The target is the transcriptional regulator MraZ from Alphaproteobacteria.

Target sequence: MFLSTTINGVDAKGRVSVPAGFRAVVKNDPEEKIYVWPSFEGGYLEGGGQALLDRYLALLEEMDPYDDARAAFEQTIFGDTRGLAFDGTGRVTLPKDLIELAGLDGKAAFVGLGSRFEIWNPERLAERKANARSFARDNKKSLKLPPRPGGGA

Starting binder sequence: MSEEQRKLAEEAIEALENKDYKKAKKIADEFKEALQKPNIQMYEASDGGFPDELWWQLQMVIDDIFEAKEKEKPKLIKKAKELLEQL

The two are predicted to dock like this:
Amino acid sequence: MFLSTTINGVDAKGRVSVPAGFRAVVKNDPEEKIYVWPSFEGGYLEGGGQALLDRYLALLEEMDPYDDARAAFEQTIFGDTRGLAFDGTGRVTLPKDLIELAGLDGKAAFVGLGSRFEIWNPERLAERKANARSFARDNKKSLKLPPRPGGGA
Amino acid sequence: MSEEQRKLAEEAIEALENKDYKKAKKIADEFKEALQKPNIQMYEASDGGFPDELWWQLQMVIDDIFEAKEKEKPKLIKKAKELLEQL
Repeated sequence: MFLSTTINGVDAKGRVSVPAGFRAVVKNDPEEKIYVWPSFEGGYLEGGGQALLDRYLALLEEMDPYDDARAAFEQTIFGDTRGLAFDGTGRVTLPKDLIELAGLDGKAAFVGLGSRFEIWNPERLAERKANARSFARDNKKSLKLPPRPGGGA
Repeated sequence: MSEEQRKLAEEAIEALENKDYKKAKKIADEFKEALQKPNIQMYEASDGGFPDELWWQLQMVIDDIFEAKEKEKPKLIKKAKELLEQL
């Protein structure tokens, strides 16, 4: 599973070390790559291994083949995905357009989310987590069932 | 702490100088892990004090040494030592 949050530097060529635990998840995949695409919400990247893509394909196959939502997911997830191979030291090169879309400025946070991960500007991630904690705190009394741990992460 | 990180970087560079790449790789991996601890702690403290960029530059130069042709390694080793002196 993709676990934990790791912050690494991104050099001028777009190279970044991928956490060893993330590399281990994909080590036995046919191509030993991570796959990364722009988030629908903008401002960060989503990613995973072959198993994630296979799961998404299976989920989409359960949708009506003419559903506009299915077509949108196919275009954005599969059409925009970049497969990134590791160098001998465990780095990948992030394409410049993905760096710009995610607003990465010399550093990247890899956020493990179980079957998938996200790549964030660390300062934006800190803001998101602060906002999520504030929202959960403000809505604590409206919860009738035991709350799940705060969204994401 | 920075003392542990410094010791690991010094040992990785020494092993690279001696062309003991298996030992160097093991130590370089430990160095990468040591850098993660400060990053995680600062992030979880909610204030964005990130590690000095020179530590990440040093880690990247050490990785470059492993990927470089043998004739290019002495120059990169020198660069790694110069970065370490600034830390």

All structures and outcomes described here are computational predictions rather than experimental measurements.

## Variant 1: Q36E

Per the model, Q36E probably boosts affinity for the target. In binder helix 2, Q36 rests against target T6 and hydrogen-bonds to N8. Glutamate keeps the T6 contact but exchanges the bond for packing against P19. Binder I40 also gains contact with target I7, and binder W56 with N8, so the benefit may come from closer overall seating. This variant becomes the baseline.

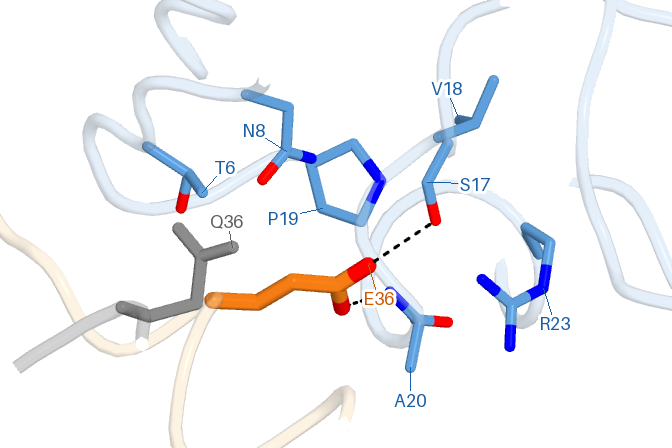
Q36E beside target T6, N8 and P19, with the old side chain gray, the new one orange and target residues blue. Only one of the repeated predictions is pictured each time, with dashes for its possible hydrogen bonds; the text goes by what most predictions agree on, which may be fewer bonds.

## Variant 2: I40L

Our calculations indicate that I40L is roughly neutral toward complex formation. Isoleucine in binder helix 3 touches target T5 and I7, whereas leucine reaches only T5. That I7 contact appears dispensable, and the baseline is unchanged.

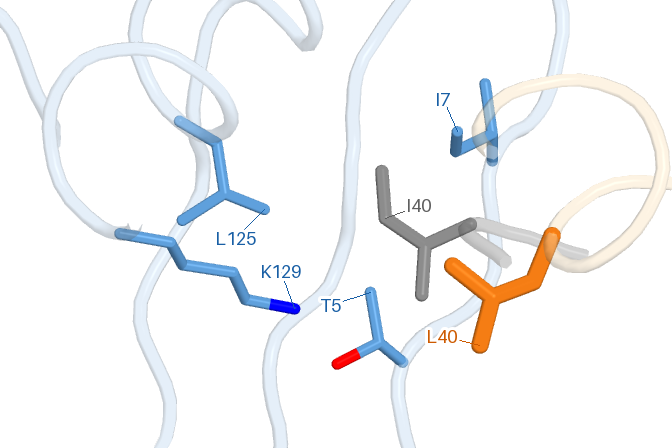
I40L with target T5, I7, L125 and K129.

## Variant 3: I40L, Y43S, E67W

In terms of predicted binding, I40L with Y43S and E67W is a large step backward. No reliable pose emerges. In the baseline, binder Y43 lies against target I7, K107 and P122, while E67 in helix 4 touches D87 and T89 and hydrogen-bonds to the G88 backbone. Since I40L alone is tolerated, the lost ring at 43 or the added bulk at 67 is the likelier cause.

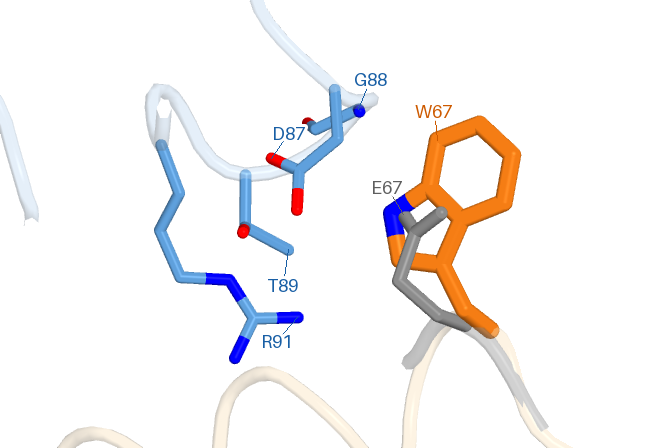
E67W in an overlay with target D87, G88, T89 and R91.

## Variant 4: E44L, M60H

Per the model, E44L with M60H probably raises affinity. Binder position 44 only grazes the target with either side chain. In helix 4, M60 packs against target D11, R15 and R91, with a backbone hydrogen bond to R91. Histidine keeps that bond and adds others to R91 and the G9 backbone, which plausibly suits this polar pocket. Binder K37 also replaces N39 as the partner of the target I7 backbone. Both mutations enter the baseline, their contributions unseparated.

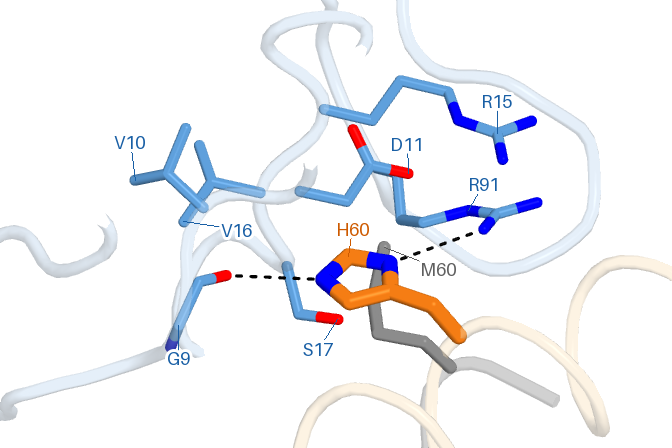
M60H with target G9, D11, R15 and R91.

## Variant 5: I40K, D63K

Our calculations indicate that I40K with D63K strongly disfavors complex formation, leaving no dependable pose. In the baseline, binder I40 occupies a nonpolar patch of target I7, P122, L125 and A126, while D63 hydrogen-bonds to T89 and forms a salt bridge with R91. One lysine would bring charge to that patch and the other would face an arginine, so either could be responsible.

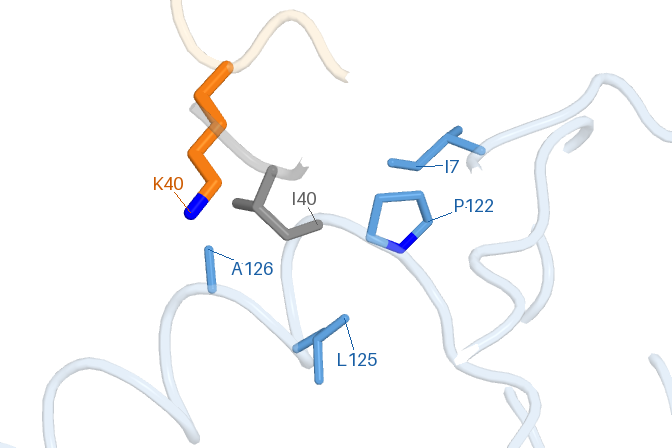
I40K in an overlay with target I7, P122, L125 and A126.

## Variant 6: H60W, D64E

In terms of predicted binding, H60W with D64E falls far behind the baseline. The model cannot place the binder with confidence. Tryptophan may be too large for the pocket at target G9 and R91, and the longer glutamate may misalign the salt bridges from binder D64 to target R15 and R91.

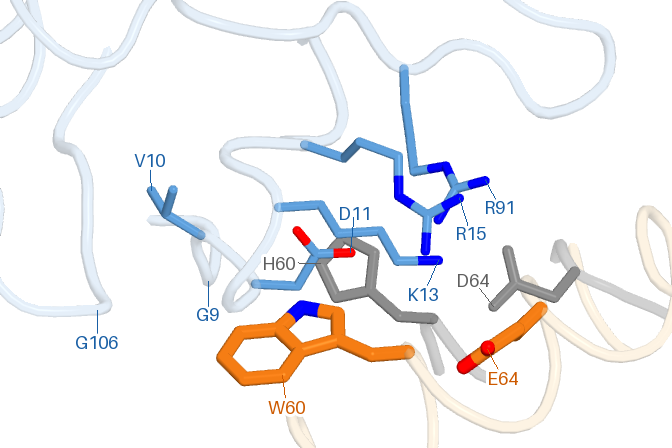
H60W and D64E with target G9, D11, R15 and R91.

## Variant 7: D64W

Per the model, D64W probably lowers affinity sharply. No credible complex remains. This lone mutation replaces a carboxylate paired with target R15 and R91 by a bulky neutral ring, suggesting that these arginines need a compact acidic partner.

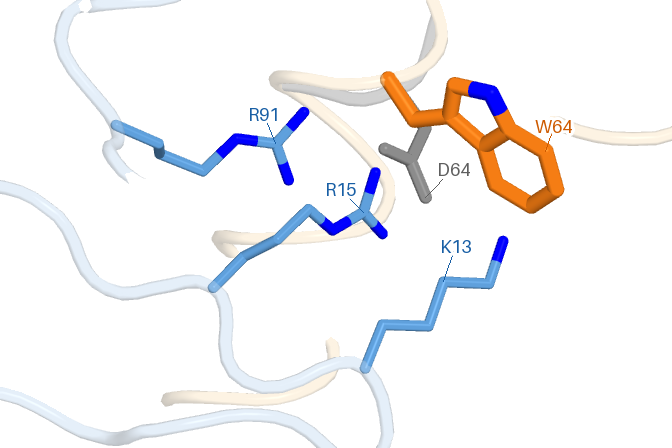
D64W in an overlay with target K13, R15 and R91.

## Variant 8: E36R, Y43F, H60S

Our calculations indicate that E36R with Y43F and H60S disfavors complex formation. Binder R36 still touches target T6, and F43 preserves the tyrosine's packing but loses its hydrogen bond to target E123. Binder S60 bonds to target D11 and R91 but no longer reaches G9 or R15. Hydrogen bonds from binder Q59 to target S17 and binder D63 to target T89 also disappear. The cost may be shared, and the baseline stands.

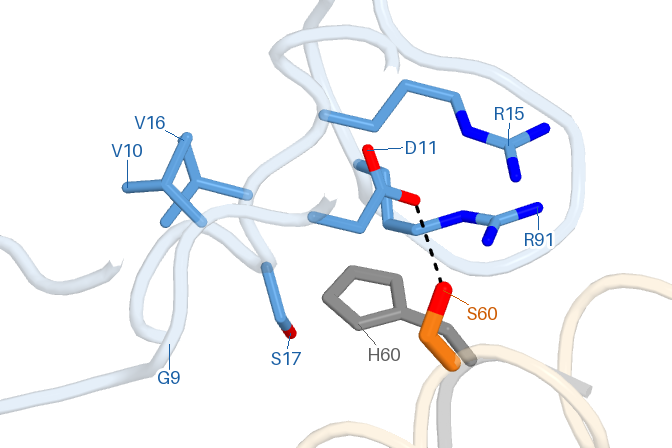
H60S with target G9, D11, R15 and R91.

## Variant 9: N39E

In terms of predicted binding, N39E improves on the baseline. Binder N39 only brushes target T5 and I7, and glutamate makes no lasting contact, so the effect is probably indirect. Binder K37 and I40 release target I7, while binder Q41 settles against T6, and E36 packs against P19 and hydrogen-bonds to the A20 backbone. N39E is carried forward.

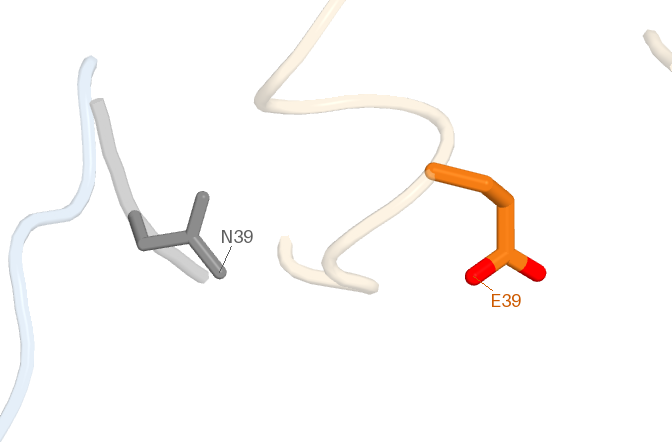
N39E in an overlay, with no target residue close enough to draw.

## Variant 10: H60M

Per the model, restoring methionine through H60M probably weakens binding. M60 still packs against target R15 and R91 but loses D11 and the histidine's additional hydrogen bonds to G9 and R91. Binder D63 also loses its salt bridge to R91. This reversion isolates histidine as beneficial, apparently through its polar ring, and H60 stays.

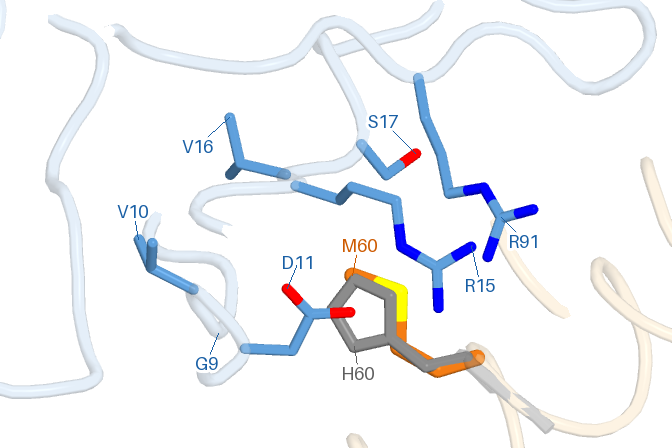
H60M with target G9, D11, R15 and R91.

## Variant 11: P51I

Our calculations indicate that P51I heavily disfavors complex formation. No trustworthy pose is found. P51 lies in a binder loop without persistent target contact, so contacts do not explain the result. Proline's restricted backbone may help shape the loop before helix 4.

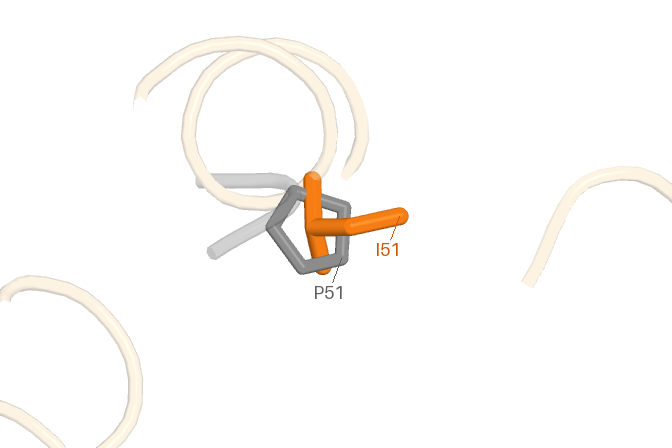
P51I in an overlay, with no target residue close enough to draw.

## Variant 12: I40L, G49A, F50G

In terms of predicted binding, I40L with G49A and F50G is a gain. None of the replaced residues holds the target steadily in the baseline, and L40 remains detached. In the binder loop, A49 gains a backbone hydrogen bond to target K107, which G50 skims. Binder P51 now meets target D105, although binder D52 loses its salt bridge to K107. A reshaped loop may explain the improvement, but no mutation can be credited alone. All three enter the baseline.

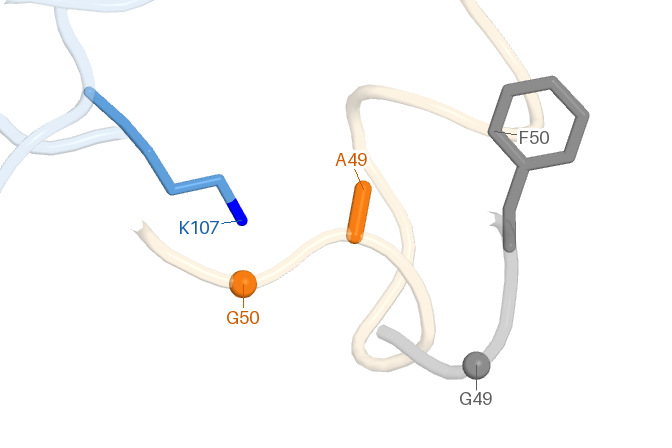
G49A and F50G in an overlay with target K107.

## Variant 13: A34V

Per the model, A34V probably reduces affinity. Neither side chain at this helix 2 position engages the target, although binder P51 loses contact with target D105. The cause is unclear; β-branched valine may suit the helix less well. A34 is retained.

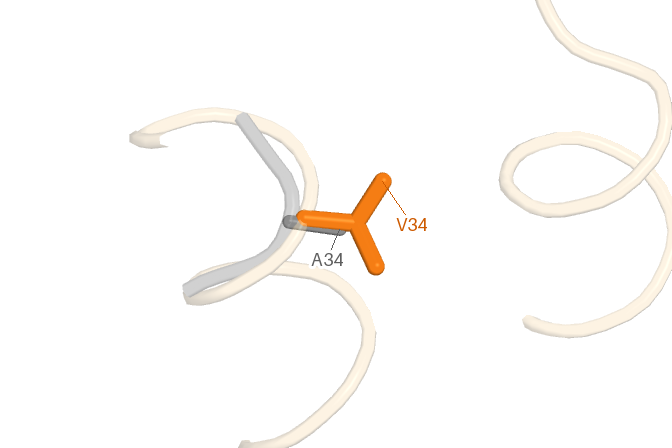
A34V, with no target residue close enough to draw.

## Variant 14: P51I, E53D, K75A

Our calculations indicate that P51I with E53D and K75A makes complex formation less favorable. Binder I51 lacks the proline's contact with target D105, and binder A49 loses its bond to target K107, which D53 only grazes. Position 75 in helix 5 remains off the interface. A disturbed loop is again plausible, and the baseline is kept.

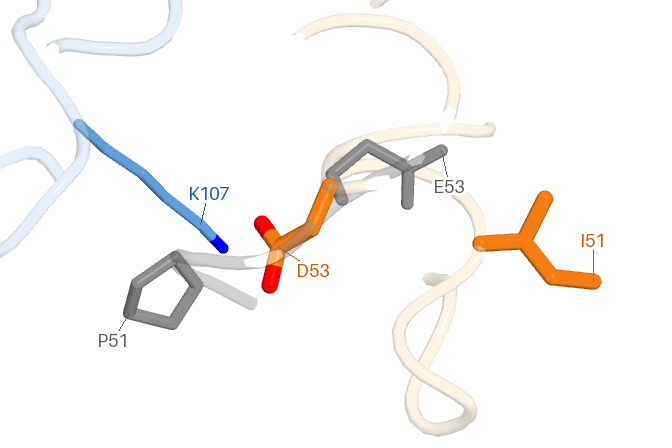
P51I and E53D in an overlay with target K107.

## Variant 15: E36R, E67Y

In terms of predicted binding, E36R with E67Y is a major setback, with no convincing pose. In the baseline, binder E36 and E67 hydrogen-bond to the target backbone at A20 and G88, respectively. Tyrosine would remove the like-charge pairing of E67 with target D87, but any relief seems outweighed by lost bonds or added bulk at either site.

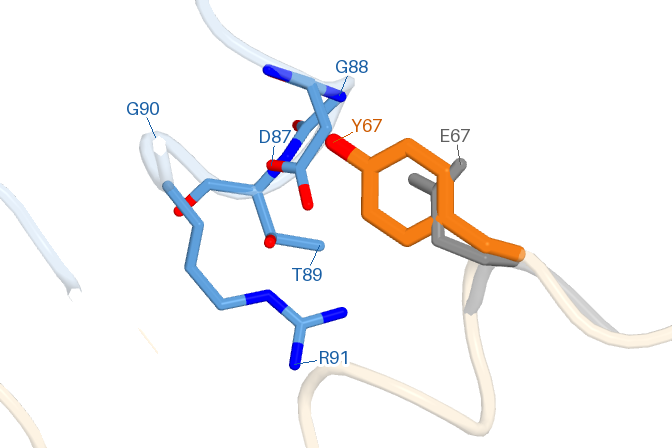
E67Y in an overlay with target D87, G88, T89 and R91.

## Variant 16: E36L, Q41F

Per the model, E36L with Q41F probably reduces affinity severely. The binder's placement becomes uncertain. Both original side chains lie against target T6, with E36 bonding to the A20 backbone and Q41 to that of I7. Nonpolar replacements cannot supply these hydrogen bonds, which may explain the joint loss.

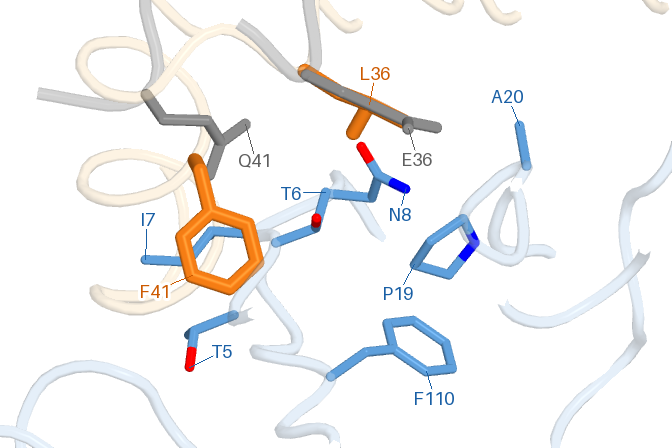
Q41F and E36L in an overlay with target T6, I7, P19 and A20.

## Variant 17: P51I, D63A

Our calculations indicate that P51I with D63A greatly disfavors complex formation. No pose is well supported. Alanine cannot reproduce the polar bonds from binder D63 to target T89 and R91, but P51I alone is similarly damaging in variant 11, so the role of D63A is unresolved.

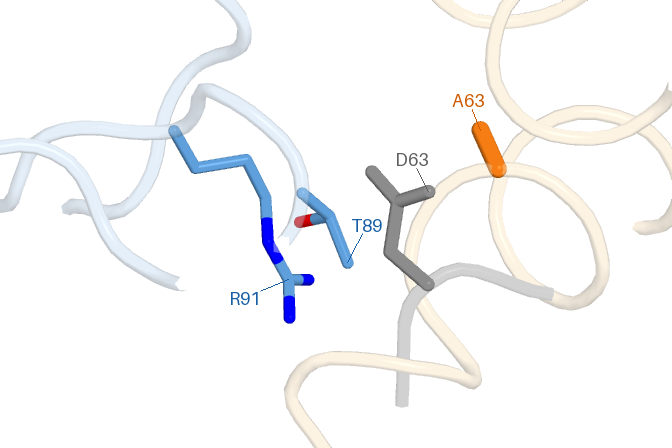
D63A in an overlay with target T89 and R91.

## Variant 18: P38A, D63A

In terms of predicted binding, P38A with D63A is a step backward. Binder position 38 stays clear of the target, while A63 still touches target T89 and R91 but loses the hydrogen bond and salt bridge. The pose shifts: binder K32 leaves target T89 for S17, near the like-charged R23, and binder E36 exchanges P19 and A20 for N8. Loss of the aspartate may loosen the anchoring, although P38A could contribute. Neither mutation is kept.

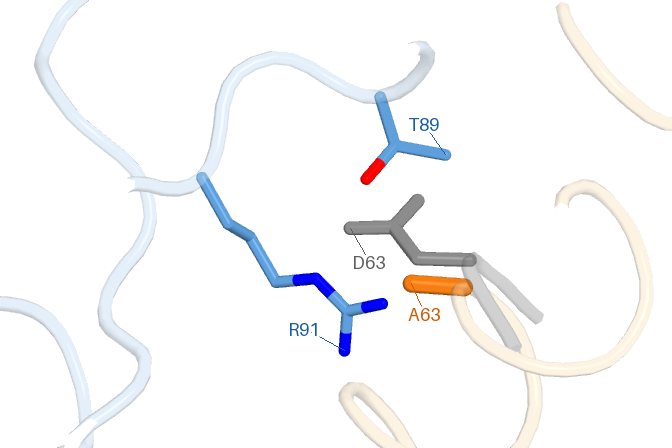
D63A with target T89 and R91.

## The final design

The best design is variant 12, which carries Q36E, N39E, I40L, E44L, G49A, F50G and M60H. It has a confidently modelled interface and is predicted to bind far better than the starting design.

Final sequence: MSEEQRKLAEEAIEALENKDYKKAKKIADEFKEALEKPELQMYLASDGAGPDELWWQLQHVIDDIFEAKEKEKPKLIKKAKELLEQL

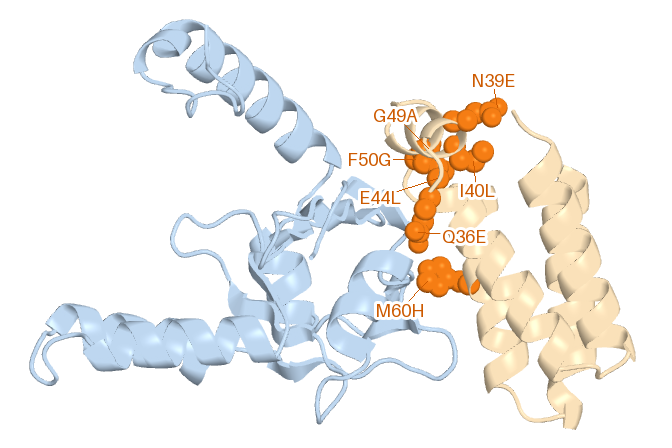
The final complex, with the target pale blue, the binder pale orange and side chains that differ from the start as orange spheres.

The predictions favor a polar helix 4 facing target R15 and R91. Single mutations support histidine over methionine at binder position 60 and aspartate over tryptophan at 64. Combined mutations suggest keeping D63 for target R91 and T89, and E67 for the G88 backbone. Binder W56 covers target I7 to G9 and K107, while F66 and K32 engage T89, although none of these binder residues is varied.

Near target T6, the model favors side chains that hydrogen-bond to exposed backbone, namely binder E36 and Q41. It also prefers E39, A34 and a loop containing A49, G50 and P51 beside target D105 and K107, where the benefits may be largely conformational. The predictions argue against large aromatics at binder positions 60, 64 and 67, positive charge facing target R91, nonpolar replacement of the E36 and Q41 pair, and isoleucine in place of P51.